How a nanobody meets a helix and loop of a bacterial monooxygenase

The target is an antibiotic biosynthesis monooxygenase from Burkholderiales, and the sequence shown may be one domain of it. The binder is a nanobody of 118 residues. In both chains, residues are numbered sequentially along the sequence shown.

Target sequence: MIIEVTTLHIHPGQNQAFEAAITQAAQSFIAPFPGCLGYSIRRCIEERSQYVIEIRWKTLEDHMEGFRKSKVFTAWRAAISEHFAQAPGTFHYECLEQYSA

Starting nanobody sequence: QVQLVESGGGLVQAGGSLRLSCAASRSLASFGIVGWYRQAPGKQRELVADITRSGFTNYADSVKGRFTIARDNAKNTAYLQMNSLKPEDTAVYYCNAFKVSGGILDLWGQGTQVTVSS

Predicted complex (target, then binder):
């Protein structure tokens, strides 16, 4: 399992429109995509225009060779990219430890 | 109806350059993403580059640093500047315009041949 962490920066004043767009787009394009194990969308408390989407993938290849090379990725970008103030930042992580209290 | 017409393909020596154009018959600005795909004989069509309405680009790894995509919404035209061409770049190149608003619309041009000789 690999975790994609994508940081998004949104134009000031577009928060509500972006939140609606990304929520719908994730349900339509991310959730059903082969290899997606789940996702979460988070709004930064300190910086109102900053968001993170975390996507759990079965493998790195499901994201990089599957999703990112598909027309579904094109649809995903078409749905949300007009809100971006700058290019998204994306990194992938392996889980070393997971604890729940 | 929006139609896409590619131009600028042809035969070029390895190391050379070509500039592809994609003319849209109506407003290109209504499309959130415009891009170029290519298909070599016996291979699947693959993304080369695309660009959002706001100007954010995406490139295939095999063309990064050599190809540049641009769109001119005022002229209803998208461009692919192809530099340092290699024989492996030989393919039919297709313009694509894509939008999600008001329903998915996925438009393709007829293609233009690019042939890179060694």
């Amino acid at each position: 399992m690999i975790i994609e962490v994508t940081t998004l920066h949104i134009h000031p004043g577009q928060n509500q429109a972006f939140e609606a767009a990304i929520t719908q787009a994730a349900q339509s394009f991310i959730a059903p995509f082969p290899g997606c194990l789940g996702y979460s969308i988070r709004r930064c408390i300190e910086e109102r225009s900053q968001y993170v989407i975390e996507i759990r993938w079965k493998t790195l290849e499901d994201h990089m060779e599957g999703f990112r090379k598909s027309k579904v990725f094109t649809a995903w970008r078409a749905a949300i990219s007009e809100h971006f103030a700058q290019a998204p930042g994306t990194f992938h992580y392996e889980c070393l430890e997971q604890y729940s209290a | 109806q929006v139609q896409l017409v590619e131009s600028g393909g042809g035969l070029v020596q390895a190391g050379g350059s070509l500039r592809l154009s994609c003319a849209a018959s109506r407003s290109l600005a209504s499309f959130g993403i415009v891009g170029w795909y290519r298909q070599a004989p016996g291979k699947q069509r693959e993304l080369v580059a695309d660009i959002t309405r706001s100007g954010f680009t995406n490139y295939a790894d095999s063309v990064k640093g050599r190809f540049t995509i641009a769109r001119d919404n005022a002229k209803n035209t998208a461009y692919l500047q192809m530099n340092s061409l290699k024989p492996e770049d030989t393919a039919v190149y297709y313009c694509n315009a894509f939008k999600v608003s008001g329903g998915i619309l996925d438009l393709w041009g007829q293609g233009t041949q690019v042939t890179v000789s060694s």

Everything below, structures and outcomes alike, comes from computation; no binding has been measured.

The starting nanobody sits on target helix residues, including Lys71, Thr74, Ala75, Arg77, Ala78 and Glu82, and on the loop that follows, with Phe84, Gln86 and Ala87. From CDR1, Ile33 rests against Thr74, Arg77 and Ala78. From CDR2, Asp50 forms a salt bridge with target Arg77, Arg53 forms one with target Glu82, and Phe56 covers Phe84, Gln86 and Ala87. From CDR3, Asn96 hydrogen-bonds to target Lys71 and Asp106 forms a salt bridge with the same lysine, while Phe98 lies on Thr74, Ala75 and Ala78 and Val100 touches Ala75. The site thus mixes charged groups with small nonpolar patches. This design is the first reference, and each mutant is compared with the reference of the moment.

The first mutant carries p.Ile33Val in CDR1 and p.Thr52Ser in CDR2. Relative to the reference, the pair is predicted to make the nanobody a far poorer binder of the target. In the reference, Ile33 lies on Thr74, Arg77 and Ala78, and Thr52 lightly touches Arg77 and Ser81. In the mutant, the model no longer settles on a way of docking. Both mutations only trim a side chain, and the old contacts do not explain so large a loss. The reference stays.

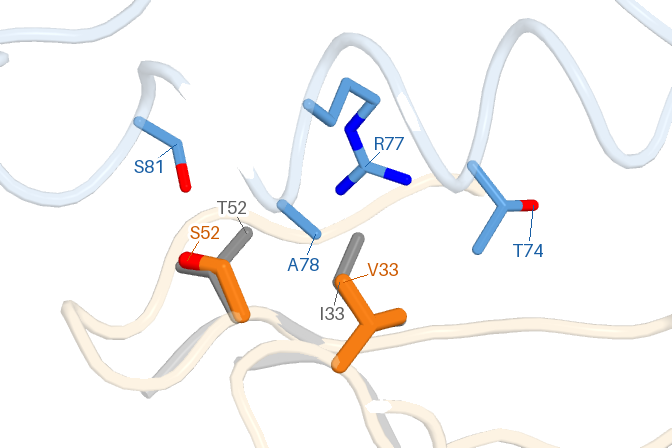
p.Ile33Val and p.Thr52Ser, laid onto the earlier design's pose, with target residues Thr74, Arg77, Ala78 and Ser81. Only one of the repeated predictions is pictured each time, with dashes for its possible hydrogen bonds; the discussion ignores those that don't recur across predictions.

The next mutant pairs p.Asn58Met in CDR2 with p.Phe98Tyr in CDR3. The prediction: a much worse binder. Asn58 makes only slight contact with target Arg68, Phe73 and Arg77, whereas Phe98 covers Thr74, Ala75 and Ala78. The mutant has no dependable modelled pose. Tyrosine brings a polar hydroxyl to a patch containing two alanines, which may be part of the trouble, but the pair cannot be separated. The reference is unchanged.

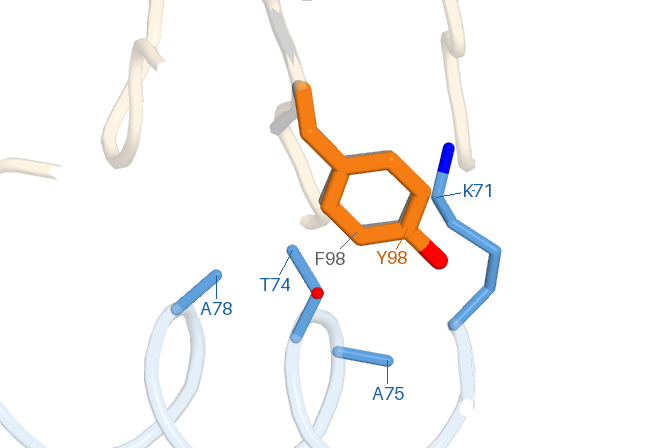
p.Phe98Tyr, with target residues Lys71, Thr74, Ala75 and Ala78.

Now take p.Asp50Trp in CDR2 together with p.Asp106Tyr in CDR3. Here's what they do to this binder: they are predicted to lower affinity greatly. Asp50 pairs with target Arg77 and Asp106 with target Lys71, both through salt bridges. Tryptophan and tyrosine carry no negative charge, so both bridges become impossible, a likely reason that the model loses its hold on the complex. Which loss matters more is not shown. The reference stays in place.

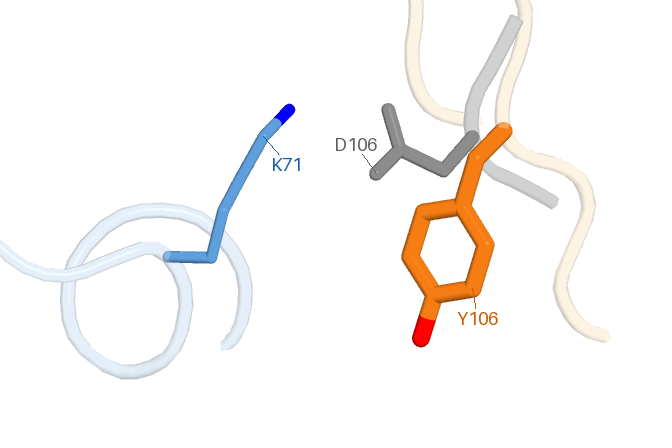
p.Asp106Tyr, laid onto the earlier design's pose, with target residue Lys71.

The following mutant combines p.Ile33Glu in CDR1 and p.Phe56Trp in CDR2. Relative to the reference, it is predicted to be a far poorer binder of the target. Ile33 touches Thr74, Arg77 and Ala78; Phe56 covers Phe84, Gln86 and Ala87. Neither new side chain can be placed with confidence. Glutamate puts a charge where a nonpolar side chain met Ala78, which may hurt, though the bulkier tryptophan may contribute too. The mutant is not carried forward.

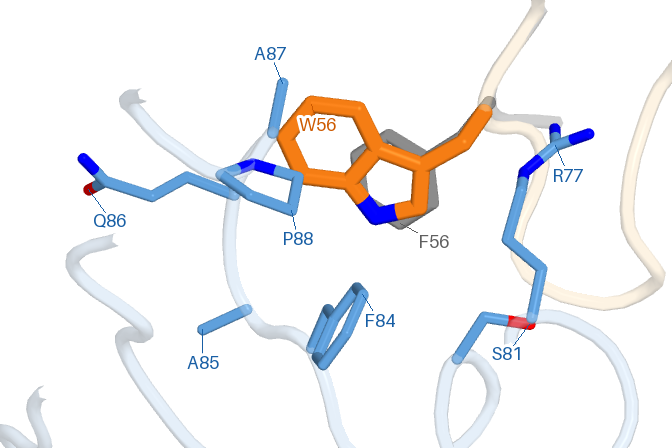
p.Phe56Trp, laid onto the earlier design's pose, with target residues including Arg77, Phe84, Gln86 and Ala87.

A single mutation comes next, p.Leu105Val in CDR3. The prediction: no real change in binding. Leu105 has no steady contact with the target, and neither does Val105. One nonpolar side chain replaces another away from the contacts, so a neutral result is unsurprising. The reference is kept.

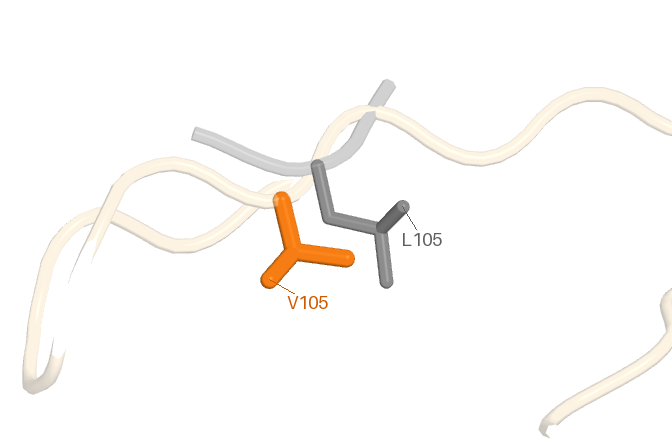
p.Leu105Val, with no target residue close enough to be drawn.

The next mutant has p.Thr52Lys in CDR2 and p.Asp106Glu in CDR3. Here's what the pair does to this binder: it is predicted to lower affinity sharply. Thr52 grazes target Arg77 and Ser81, and Asp106 holds Lys71 by a salt bridge. The modelled interface is lost. Glutamate keeps the negative charge, but Lys52 brings a positive charge close to the target's positive Arg77, and repulsion there is one plausible cause. The longer acid may also fit less well. The reference does not move.

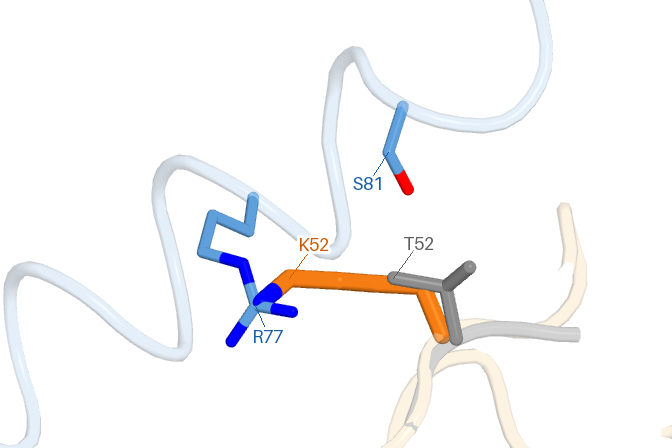
p.Thr52Lys, laid onto the earlier design's pose, with target residues Arg77 and Ser81.

Consider p.Phe56Gln and p.Asn58Gln, both in CDR2. Relative to the reference, this mutant is predicted to be a far poorer binder of the target. Phe56 covers Phe84, Gln86 and Ala87, while Asn58 only brushes Arg68, Phe73 and Arg77. No trustworthy docking emerges for the mutant. Glutamine at 56 replaces an aromatic, nonpolar surface with a polar one, a probable handicap beside Phe84, although the change at 58 came with it. The reference stands.

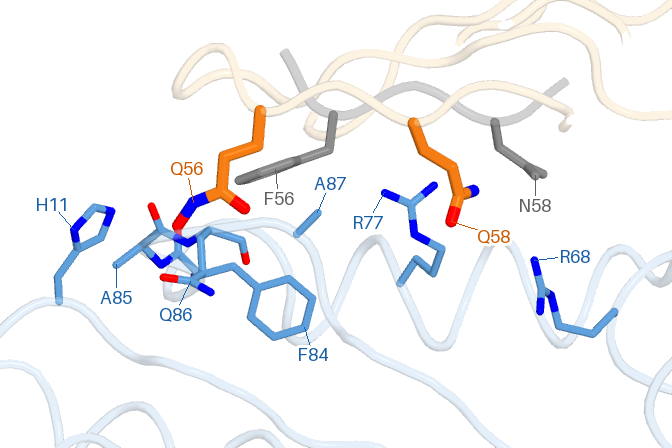
p.Phe56Gln and p.Asn58Gln, with target residues including Arg68, Arg77, Phe84, Gln86 and Ala87.

In CDR3, p.Asn96Ala is joined by p.Phe98Tyr. The prediction: a much worse binder. Asn96 hydrogen-bonds to target Lys71, and Phe98 lies on Thr74, Ala75 and Ala78. The model gives no reliable placement for either replacement. Alanine's side chain cannot form a hydrogen bond, so the link to Lys71 is probably missed, but p.Phe98Tyr shares the blame in unknown proportion. This mutant is also set aside.

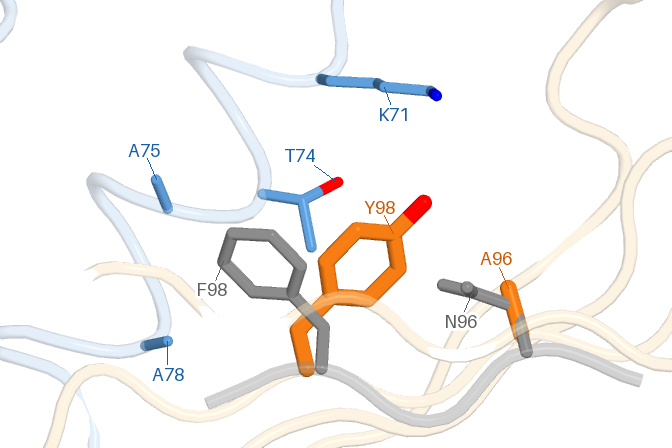
p.Asn96Ala and p.Phe98Tyr, with target residues Lys71, Thr74, Ala75 and Ala78.

The next mutant carries p.Ser54Gly in CDR2 and p.Phe98Leu in CDR3. Here's what they do to this binder: they are predicted to raise affinity. Ser54 gives up a faint touch on Ser81 and Glu82, while Leu98 keeps the contacts of Phe98 with Thr74, Ala75 and Ala78. Elsewhere in the binder, Tyr37 now meets target Lys71, Val100 reaches Ala79 and Ile104 reaches Phe29. Leucine is smaller yet still nonpolar, which seems to suit this patch; the separate effect of glycine is unknown. This mutant becomes the new reference.

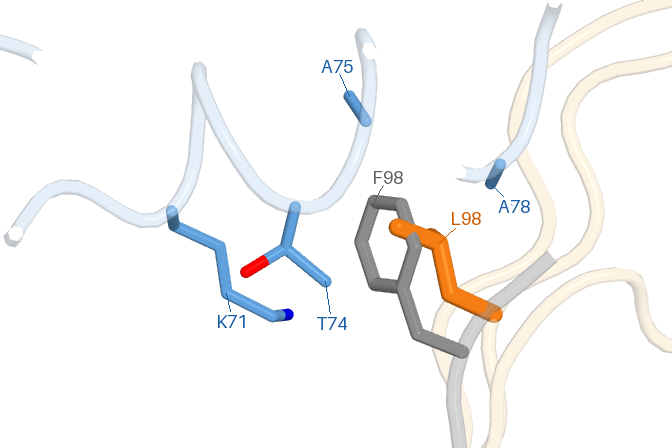
p.Phe98Leu, with target residues Lys71, Thr74, Ala75 and Ala78.

On that reference, p.Phe56Pro in CDR2 is tried with p.Asp106Ile in CDR3. Relative to the reference, the mutant is predicted to be a far poorer binder of the target. Phe56 covers Phe84, Gln86 and Ala87, and its backbone also hydrogen-bonds to target Arg77; Asp106 bridges to Lys71. None of this survives in a confident pose. Isoleucine has no charge to offer Lys71, and proline lacks the aromatic ring, so either change could be costly. The reference remains.

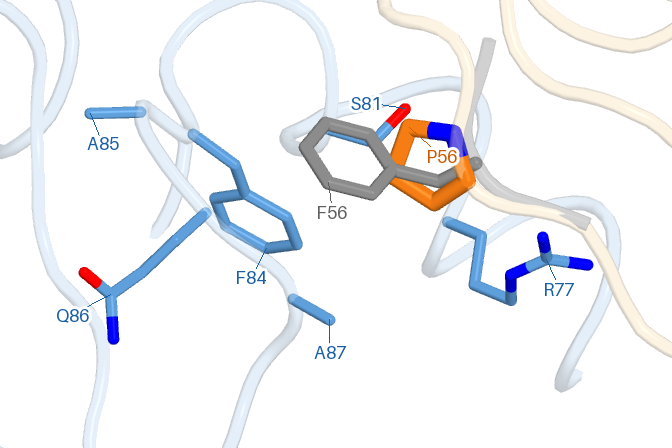
p.Phe56Pro, laid onto the earlier design's pose, with target residues including Arg77, Phe84, Gln86 and Ala87.

The same two positions change again, as p.Phe56Met and p.Asp106Thr. The prediction: a much worse binder. The starting contacts are those just described, and once more the model cannot settle the complex. Methionine is nonpolar but not aromatic, and threonine is uncharged, so the salt bridge to Lys71 must go. That loss is a reasonable suspect, not a proven one. Nothing is carried forward.

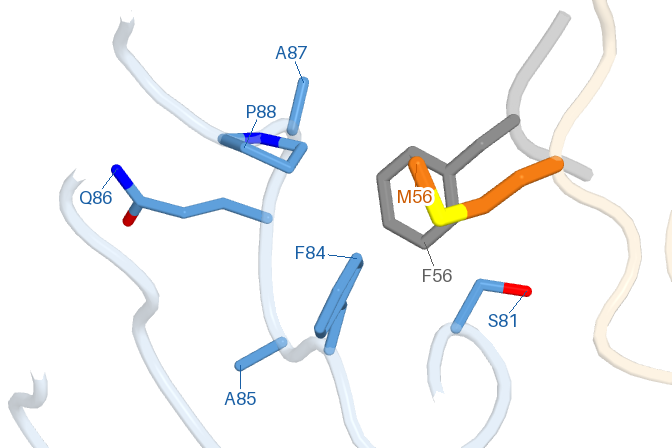
p.Phe56Met, with target residues including Phe84, Ala85, Gln86 and Ala87.

Next come two CDR2 neighbors, p.Thr52Ser and p.Arg53Lys. Here's what they do to this binder: they are predicted to raise affinity. Residue 52 loosens its contact with target Ser81, while Lys53 keeps the salt bridge that Arg53 made with Glu82. Lysine is positive like arginine, so the bridge is preserved, but these contacts do not show where the gain comes from. Both mutations enter the new reference.

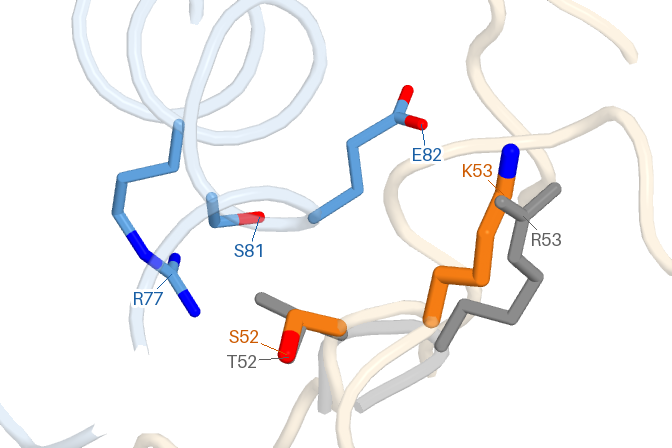
p.Thr52Ser and p.Arg53Lys, with target residues Arg77, Ser81 and Glu82.

In CDR1, p.Ile33Val now stands alone. Relative to the reference, it is predicted to leave the nanobody an equivalent binder of the target. Val33 touches the same Thr74, Arg77 and Ala78 as Ile33. The two side chains are alike in character, so the patch appears to tolerate either. The reference keeps isoleucine.

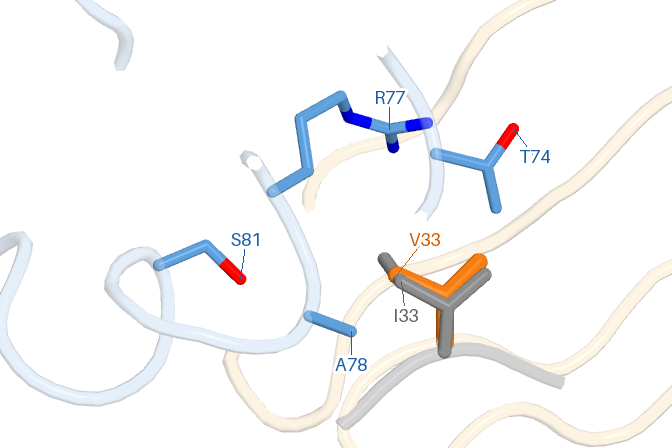
p.Ile33Val, with target residues Thr74, Arg77, Ala78 and Ser81.

Another single mutation follows, p.Asp106Asn in CDR3. The prediction: a much worse binder. Asp106 makes a salt bridge with target Lys71, and the mutant has no pose the model trusts. Asparagine is close to aspartate in size but neutral, so this mutant points to the negative charge itself as what matters. The reference retains Asp106.

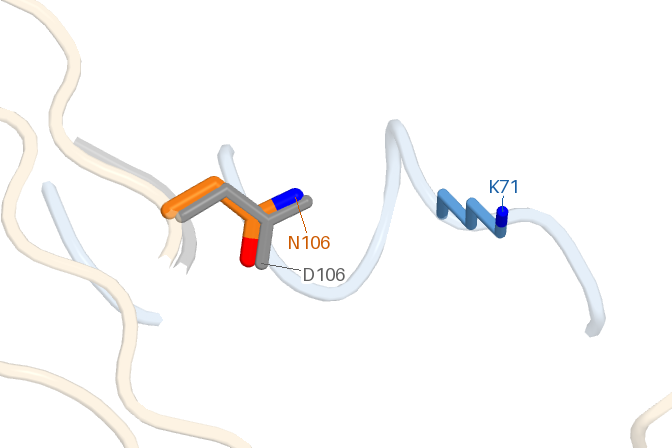
p.Asp106Asn, with target residue Lys71.

Two tyrosines come next, p.Ile33Tyr in CDR1 and p.Asn96Tyr in CDR3. Here's what they do to this binder: they are predicted to lower affinity greatly. Ile33 lies on Thr74, Arg77 and Ala78, and Asn96 hydrogen-bonds to Lys71; the mutant's interface is not resolved. Tyrosine is much larger than either original residue, so crowding is possible, at one position or both. The reference is untouched.

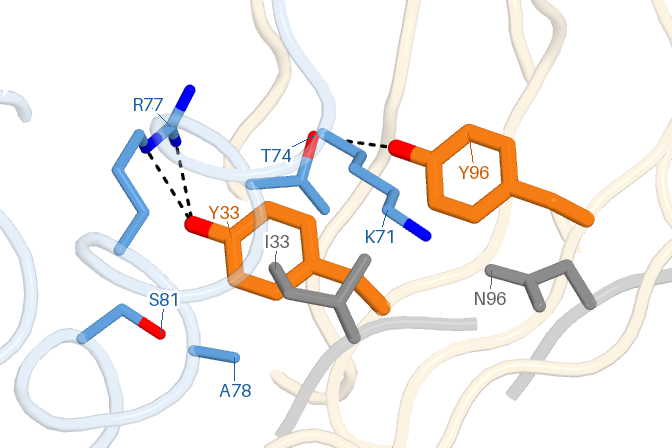
p.Ile33Tyr and p.Asn96Tyr, with target residues Lys71, Thr74, Arg77, Ala78 and Ser81.

In CDR2, p.Asn58Leu is made alone. Relative to the reference, it is predicted to make the nanobody a better binder of the target. Asn58 only brushes Arg77; Leu58 brushes Phe73 as well. A nonpolar side chain probably suits the neighborhood of Phe73 better than a polar one, though the contact is slight. This mutant is the new reference.

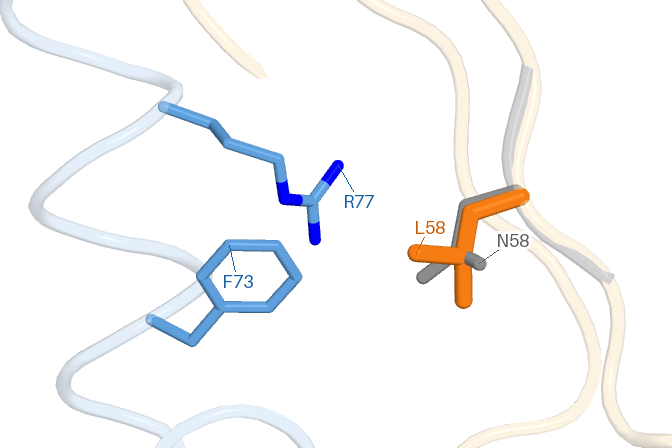
p.Asn58Leu, with target residues Phe73 and Arg77.

That reference is the best design overall, and it is predicted to bind far better than the starting nanobody. It differs by p.Thr52Ser, p.Arg53Lys, p.Ser54Gly, p.Asn58Leu and p.Phe98Leu.

Final nanobody sequence: QVQLVESGGGLVQAGGSLRLSCAASRSLASFGIVGWYRQAPGKQRELVADISKGGFTLYADSVKGRFTIARDNAKNTAYLQMNSLKPEDTAVYYCNALKVSGGILDLWGQGTQVTVSS

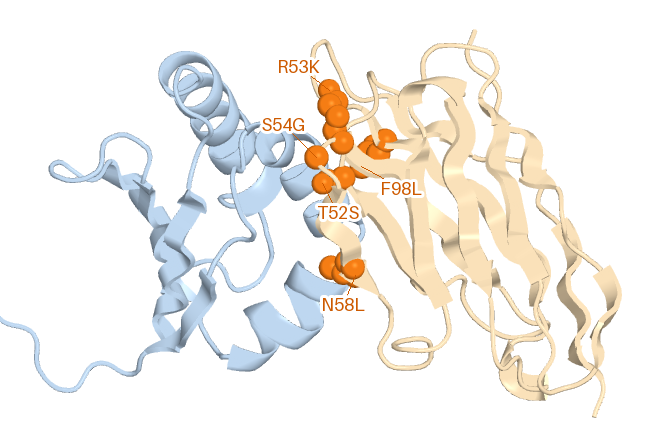
The whole final complex, with the target in pale blue, the binder in pale orange and the side chains that differ from the start as orange spheres.

What, then, does this target want from a binder? The predictions favor a negative charge facing Lys71, and Asp106 is the best-supported case: its neutral replacement by asparagine fails alone. Asp50 facing Arg77 looks similar, but was tested only in a pair. A positive residue at 53 suits Glu82, and lysine serves there. Position 98 favors a nonpolar side chain over Thr74, Ala75 and Ala78; leucine appears in the improved design, while tyrosine appears only in failed pairs. Position 33 accepts isoleucine or valine, and glutamate or tyrosine there is best avoided, with the caution that each came with a partner. Phe56 is best kept against Phe84, Gln86 and Ala87, since every mutant that replaces it fares far worse, always with a second mutation. Asn96 is likewise best kept for Lys71. At 58, leucine is favored on its own evidence, and at 52 a small serine is acceptable in the final setting, whereas lysine near Arg77 is a risk.